Engineer: The target is a DUF2267 domain-containing protein from Candidatus Liptonbacteria, possibly just one domain of it, and the binder is a nanobody.

Target: MNGTSSRGDFAAQFDKALKNAFAKAGLSEADKELALRNLERALILNFCGRAHDLLSPEAQRQLEEKDLKTLDEAMKFLASALPQNKLREVFAAAVGEVMGDFIEKAGM

Starting nanobody: QVQLQESGGGLVQAGGSLRLSCVASGRIYDDDMMVWFRQAPGKERKFVAAILLEYPMYAESVKGRFTISRDNAKNTVHLQMNSLKPEDTAVYYCHSLKSETGAEYWGKGTQVTVSS

Structure prediction before any mutation:
Amino acid sequence: MNGTSSRGDFAAQFDKALKNAFAKAGLSEADKELALRNLERALILNFCGRAHDLLSPEAQRQLEEKDLKTLDEAMKFLASALPQNKLREVFAAAVGEVMGDFIEKAGM
Amino acid sequence: QVQLQESGGGLVQAGGSLRLSCVASGRIYDDDMMVWFRQAPGKERKFVAAILLEYPMYAESVKGRFTISRDNAKNTVHLQMNSLKPEDTAVYYCHSLKSETGAEYWGKGTQVTVSS
Repeated sequence: MNGTSSRGDFAAQFDKALKNAFAKAGLSEADKELALRNLERALILNFCGRAHDLLSPEAQRQLEEKDLKTLDEAMKFLASALPQNKLREVFAAAVGEVMGDFIEKAGM
Repeated sequence: QVQLQESGGGLVQAGGSLRLSCVASGRIYDDDMMVWFRQAPGKERKFVAAILLEYPMYAESVKGRFTISRDNAKNTVHLQMNSLKPEDTAVYYCHSLKSETGAEYWGKGTQVTVSS
């Protein structure tokens, strides 16, 4: 059975995905930068929020203490604390909610 | 240059199902964003669903009823539409945003008509 990634690691591919979404939003350059930061933060919070109750108590305490600034950091932490299939499920749900809402509300 | 061709539209009764396909003339990669839009008569084109990598995204009005999927080996994107409603009546367009070039491509659309 082949791997699921075709071009680079998971976090790098999704960072490119966020940038592609902003290209479609039609925002000014200043607004794009702010919106990108806000979208990434919203995705991190949603992702971690969905994962929280699936973590061991030790991992929950670690997550609550961390200041995860990037999607890559969040992905690396949660990958160490969840089975791969669960990680992918949780991330897919977070993407669907956060990016879906953004695309729809931006009038794309 | 990439050409997109939609198929699978038609007339269906409310509550029914249709499956749309979008075939690309060139290679589709996981990091290309593939999108379905729809446009009802006299209305603006609206987002329906998108897929990027393995992650689907949906407009609120179709969530739970529509499923987007992608088969890169066949250069094809699908939209499975279940529990169709008259307000889903529209021309459905496939759209591609190529990651490496930023180029955008549109299909010519396929008509979906849902009768009450």

What is the site like?

Analyst: Mostly helical, with hydrophobic residues such as F10, F91, V95 and M99 alongside charged ones such as K16 and R88. The nanobody, numbered sequentially along its chain, meets it with CDR2, parts of CDR1 and CDR3, and some framework. All structures and outcomes here come from computation, not measurement.

Engineer: Could Y58W, in CDR2, strengthen predicted binding?

Analyst: Yes, it is expected to. The tyrosine only grazes target G100 and E104, while tryptophan rests against G96 and E97. Glycine leaves the helix backbone exposed, which may suit a broad ring. This candidate becomes the current lead.

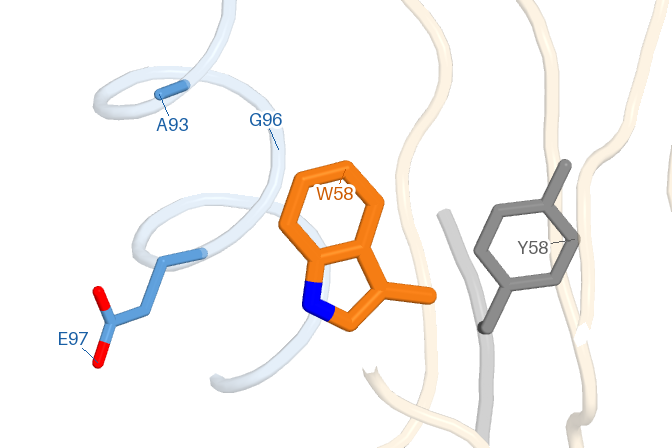
Y58W near target A93, G96 and E97, with the old side chain gray, the new one orange and target residues blue. The close-ups each come from a single predicted structure, whose polar contacts are dashed; the text goes by what most predictions agree on, which may be fewer bonds.

Engineer: Is the effect of Y55R, also in CDR2, positive, negative or null?

Analyst: Strongly negative, by prediction. The tyrosine nestles among target F10, F91, A92 and V95; with arginine, the binder cannot be placed reliably. This hydrophobic pocket probably offers a charge no partner.

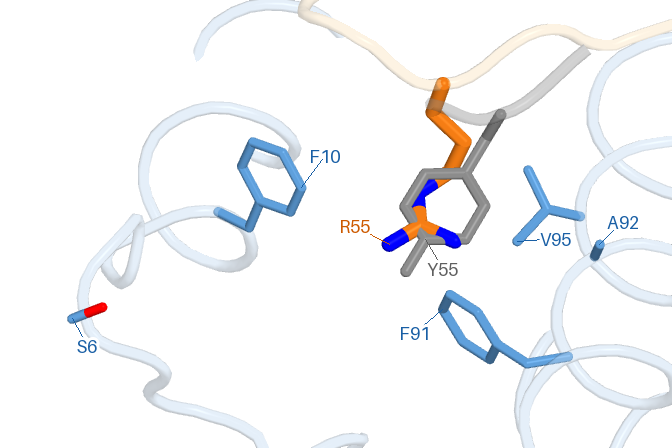
Y55R with target S6, F10, F91, A92 and V95.

Engineer: Does predicted binding get better or worse with L52V+G102Y, in CDR2 and CDR3?

Analyst: Worse, most likely. Valine keeps leucine's contacts with target F14 and A17, and tyrosine leans on N20, where glycine only skims N20 and K24. The shorter valine may fit less snugly, or the ring may crowd CDR3; their effects cannot be separated.

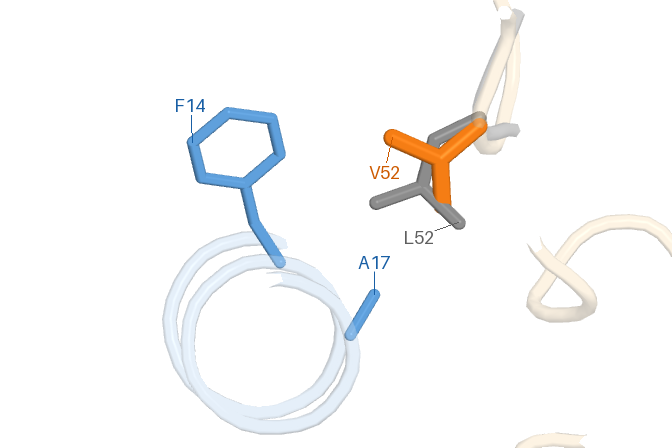
L52V with target F14 and A17.

Engineer: Would D30E, in CDR1, outcompete the current lead?

Analyst: Plausibly not; they look evenly matched in the prediction. Neither acid holds a lasting contact with the target, so the extra length seems to reach nothing useful.

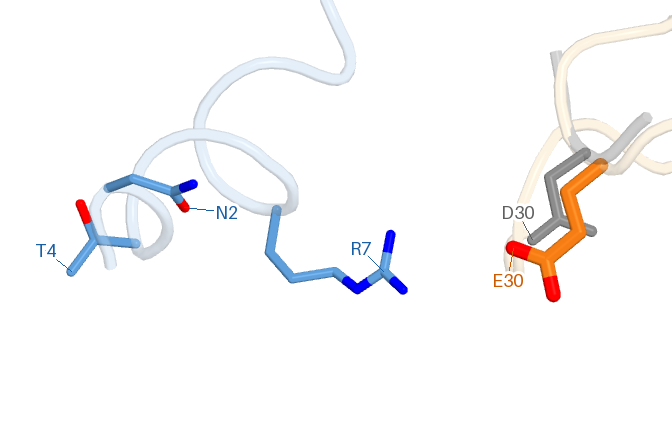
D30E with target N2, T4 and R7.

Engineer: Could L53R+G102R, again in CDR2 and CDR3, boost predicted binding?

Analyst: No, it is predicted to weaken binding sharply, and no dependable complex emerges. In the lead, L53 lies against target F10 and Q13, and G102 is close to N20 and K24. One arginine could disturb hydrophobic packing and the other repel K24, but either might be responsible.

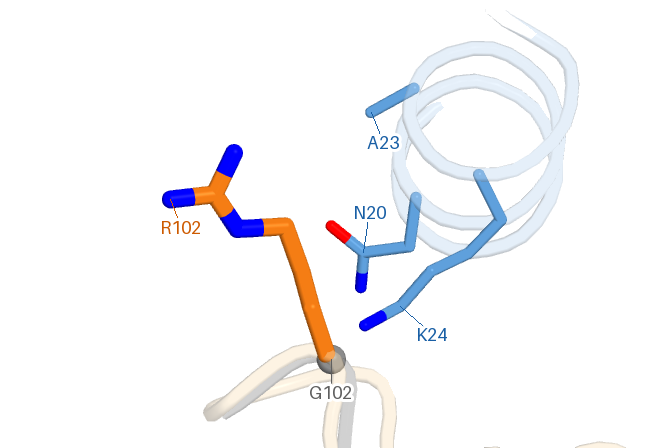
G102R laid onto the earlier design's pose, with target N20, A23 and K24.

Engineer: What is the expected effect on affinity of E104I, in the binder's CDR3?

Analyst: Negative, as modelled. The glutamate sits against target K24, which isoleucine hardly reaches. Losing a negative charge beside that lysine is a plausible cause.

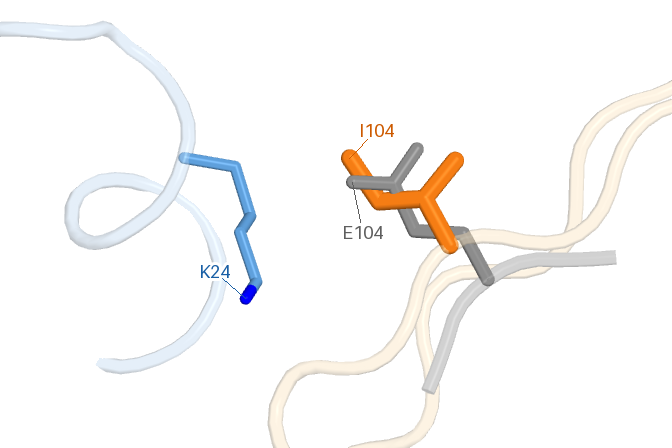
Binder E104I with target K24.

Engineer: Is modelled binding stronger or weaker with G102N?

Analyst: Most likely neither. Asparagine brushes target N20 and K24, as glycine does, plus A23, while binder S99 loses its backbone hydrogen bond to N20. A modest polar group seems tolerated at this edge, but the lead keeps glycine.

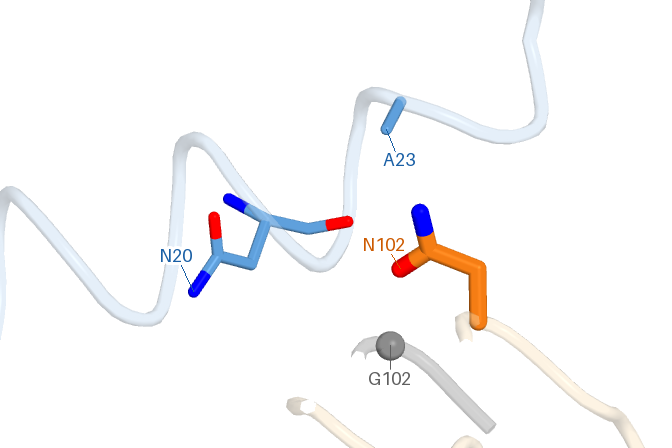
G102N with target N20 and A23.

Engineer: Would S99R, in CDR3, beat the current lead?

Analyst: No, it is predicted to lose badly. The serine has that backbone hydrogen bond to target N20, and with arginine the binder's placement becomes uncertain. A long, charged side chain may not fit so near the helix.

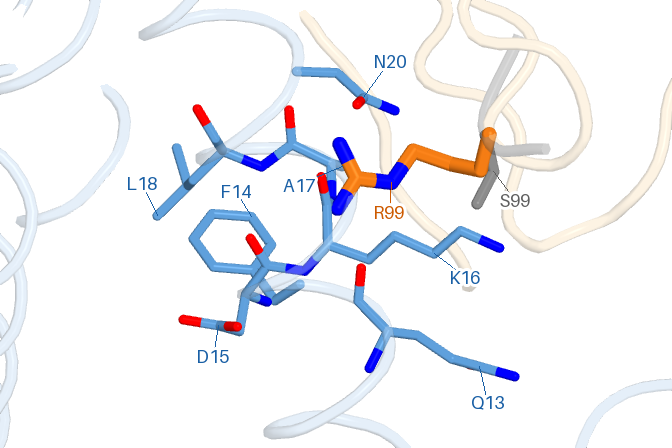
S99R laid onto the earlier design's pose, with target Q13 through L18 and N20.

Engineer: Could E100D, next along CDR3, improve computed binding?

Analyst: No, binding is expected to stay level. The glutamate is marginally in touch with target K16, whereas aspartate forms a salt bridge with R7. Binder E104 also gains one with K24, but L53 loses contact with Q13. Exposed salt bridges compete with water, which may limit their value. The lead stands.

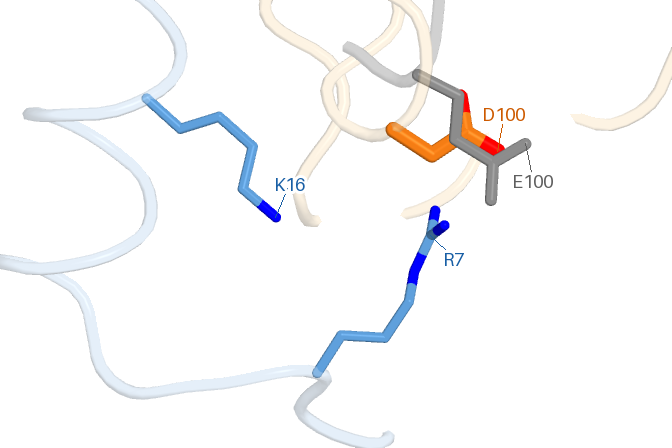
E100D with target R7 and K16.

Engineer: Is Y55V positive, negative or null for modelled affinity?

Analyst: Predicted negative, and heavily so. Tyrosine's contacts with target F10, F91, A92 and V95 give way to a complex too uncertain to interpret. Valine is hydrophobic but small, so the pocket seems to need filling as well.

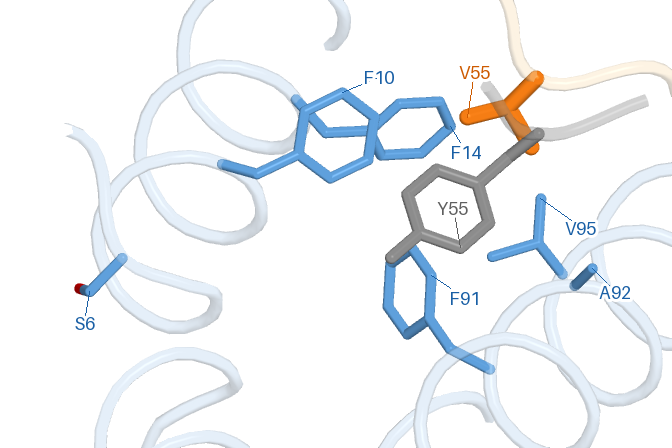
Y55V with target S6, F10, F14, F91, A92 and V95.

Engineer: Which way does predicted binding move with Y55F+P56K, both in CDR2?

Analyst: It most likely gets worse. Phenylalanine keeps tyrosine's pocket partners, and lysine, like proline, just grazes target G96. The contacts don't explain the drop. Losing proline's rigidity could matter, but this pair cannot show that.

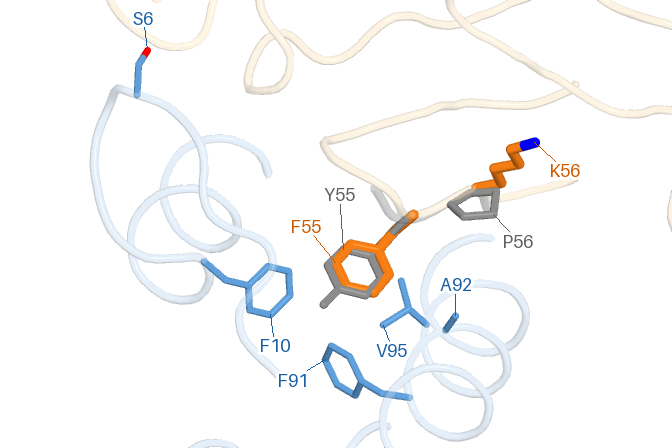
Y55F+P56K with target S6, F10, F91, A92 and V95.

Engineer: Would Y55F+M57F outcompete the current lead?

Analyst: Yes, it is predicted to. F55 keeps the pocket contacts and adds target F14. Methionine at 57 lies against F14 and M99, whereas phenylalanine spans V95, G96, M99 and I103. The pose shifts, bringing binder L52 to target L18 and moving binder L53 off F10 and onto F14. The rings may fill this hydrophobic surface better, though neither earns sole credit. Both are carried forward.

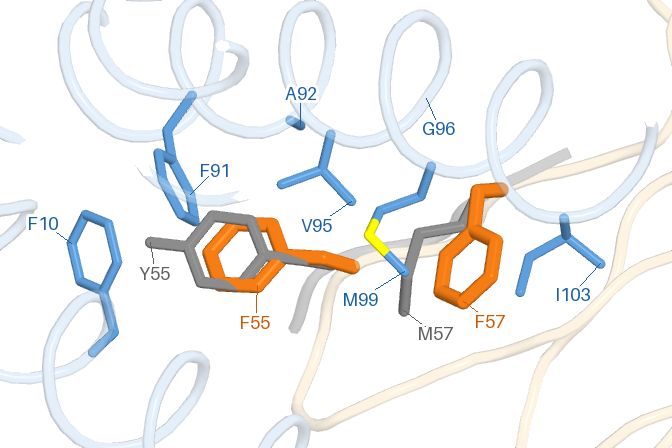
Y55F+M57F with target F10, F91, A92, V95, G96, M99 and I103.

Engineer: Could S99N tighten predicted binding?

Analyst: No, it is expected to stay level. In this lead the serine only skims target A17 and N20, while asparagine hydrogen-bonds to N20. That bond may merely replace one to water. Serine stays.

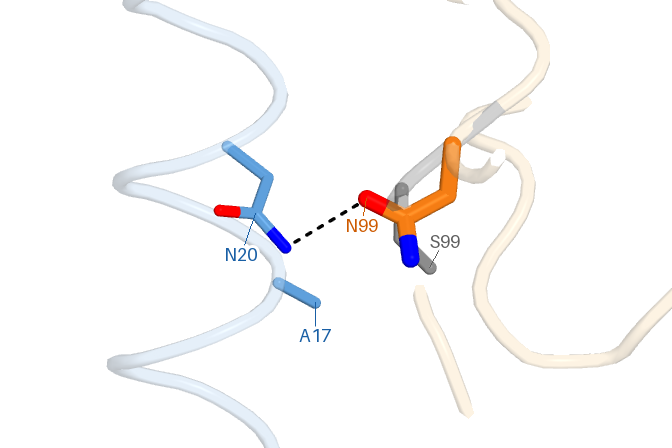
S99N with target A17 and N20.

Engineer: What is the effect of Y29F, in CDR1?

Analyst: Null, by prediction. Neither ring engages the target steadily, so removing the hydroxyl apparently changes little.

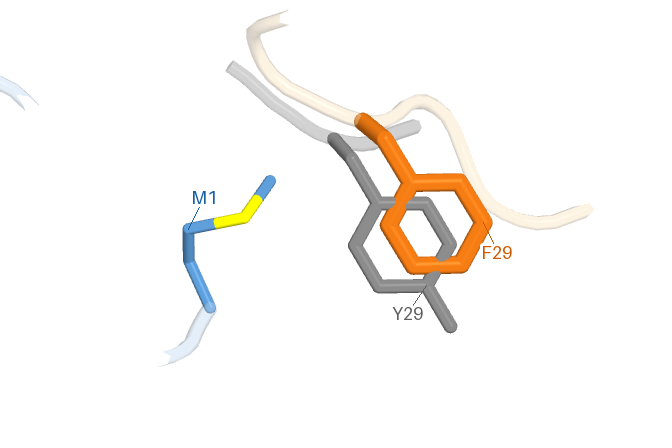
Y29F with target M1.

Engineer: Does computed binding get better or worse with W58F?

Analyst: Better, most likely. Tryptophan rests on target G96, while phenylalanine only brushes G100, but framework K63 of the binder gains a hydrogen bond to the G96 backbone. The smaller ring may make room for it, although that doesn't explain why tryptophan outdoes the similarly small tyrosine. This is now the current lead.

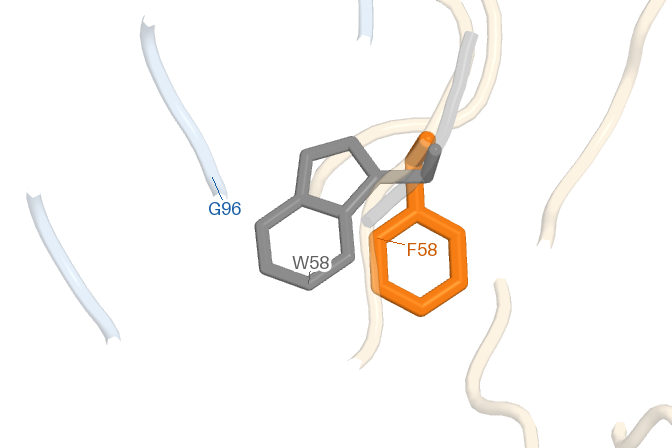
W58F with target G96.

Engineer: Would D30T+F55I win against it?

Analyst: No, it is expected to lose by a wide margin. Position 30 stays clear of the target. Isoleucine keeps target F91, A92 and V95 but loses F10 and F14. The pose shifts: despite new contacts, including a salt bridge from binder D31 to R7, the binder's M33, L52 and E54 lose their links to F22, L18 and R88, respectively. The missing ring is the likelier cause, given valine's result, though it isn't isolated.

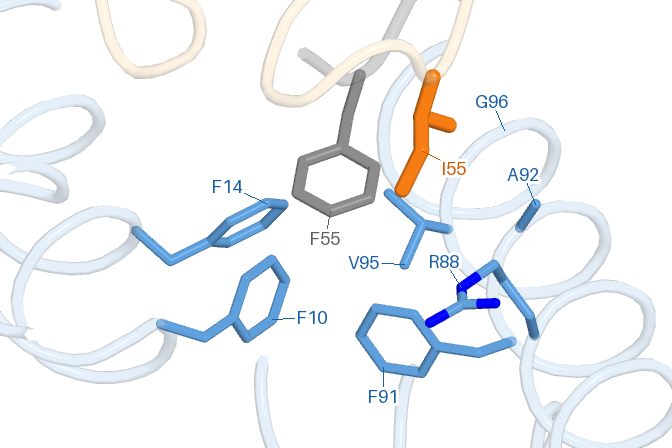
F55I with target F10, F14, R88, F91, A92, V95 and G96.

Engineer: Could L53Y boost modelled binding?

Analyst: No, it is predicted to weaken it greatly. Leucine contacts target Q13 and F14; tyrosine trades F14 for F10, and the pose moves. Binder M33 slips from F22 to A21, and binder F47 gains packing and a backbone hydrogen bond with M108. The bulkier, more polar ring may push CDR2 out of its fit, so leucine stays.

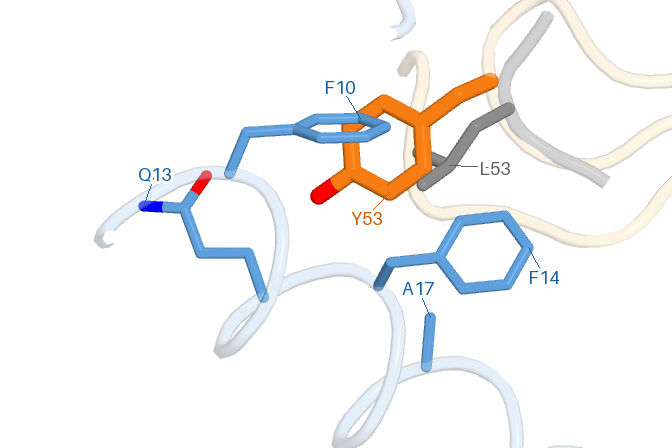
L53Y with target F10, Q13, F14 and A17.

Engineer: Which design comes out best overall?

Analyst: The one carrying Y55F+M57F+Y58F. It is predicted to bind far better than the start, with a confidently modelled interface.

Final nanobody: QVQLQESGGGLVQAGGSLRLSCVASGRIYDDDMMVWFRQAPGKERKFVAAILLEFPFFAESVKGRFTISRDNAKNTVHLQMNSLKPEDTAVYYCHSLKSETGAEYWGKGTQVTVSS

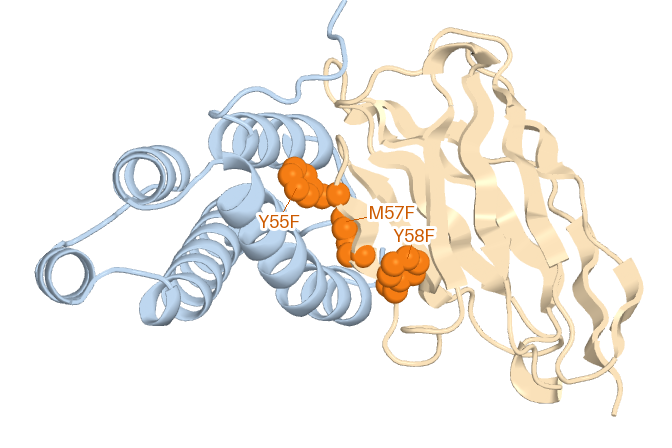
The final complex, with the target pale blue, the binder pale orange and side chains that differ from the start as orange spheres.

Engineer: So what does this target want from a binder?

Analyst: The predictions favor a hydrophobic CDR2. Position 55 wants an aromatic ring among target F10, F14, F91, A92 and V95. The best design pairs it with phenylalanine at 57, against V95, M99 and I103, and does best with phenylalanine at 58 too. Leucines at 52 and 53 cover the helix around target F14, and P56 is worth keeping.

Around that core, binder E54 pairs with target R88 and K63 with the G96 backbone. Binder M33 and L97 meet target F22, while framework F37 and F47 cover M108, I103 and E104, though these positions go untested. The predictions also favor keeping the binder's own E104 near target K24, and are indifferent to the mild substitutions at 29, 30, 99, 100 and 102.

They argue against a charged or small aliphatic residue at 55, tyrosine at 53 and arginine at 99. Arginine at 53 and bulky residues at 102 are suspect too, though seen only in paired substitutions.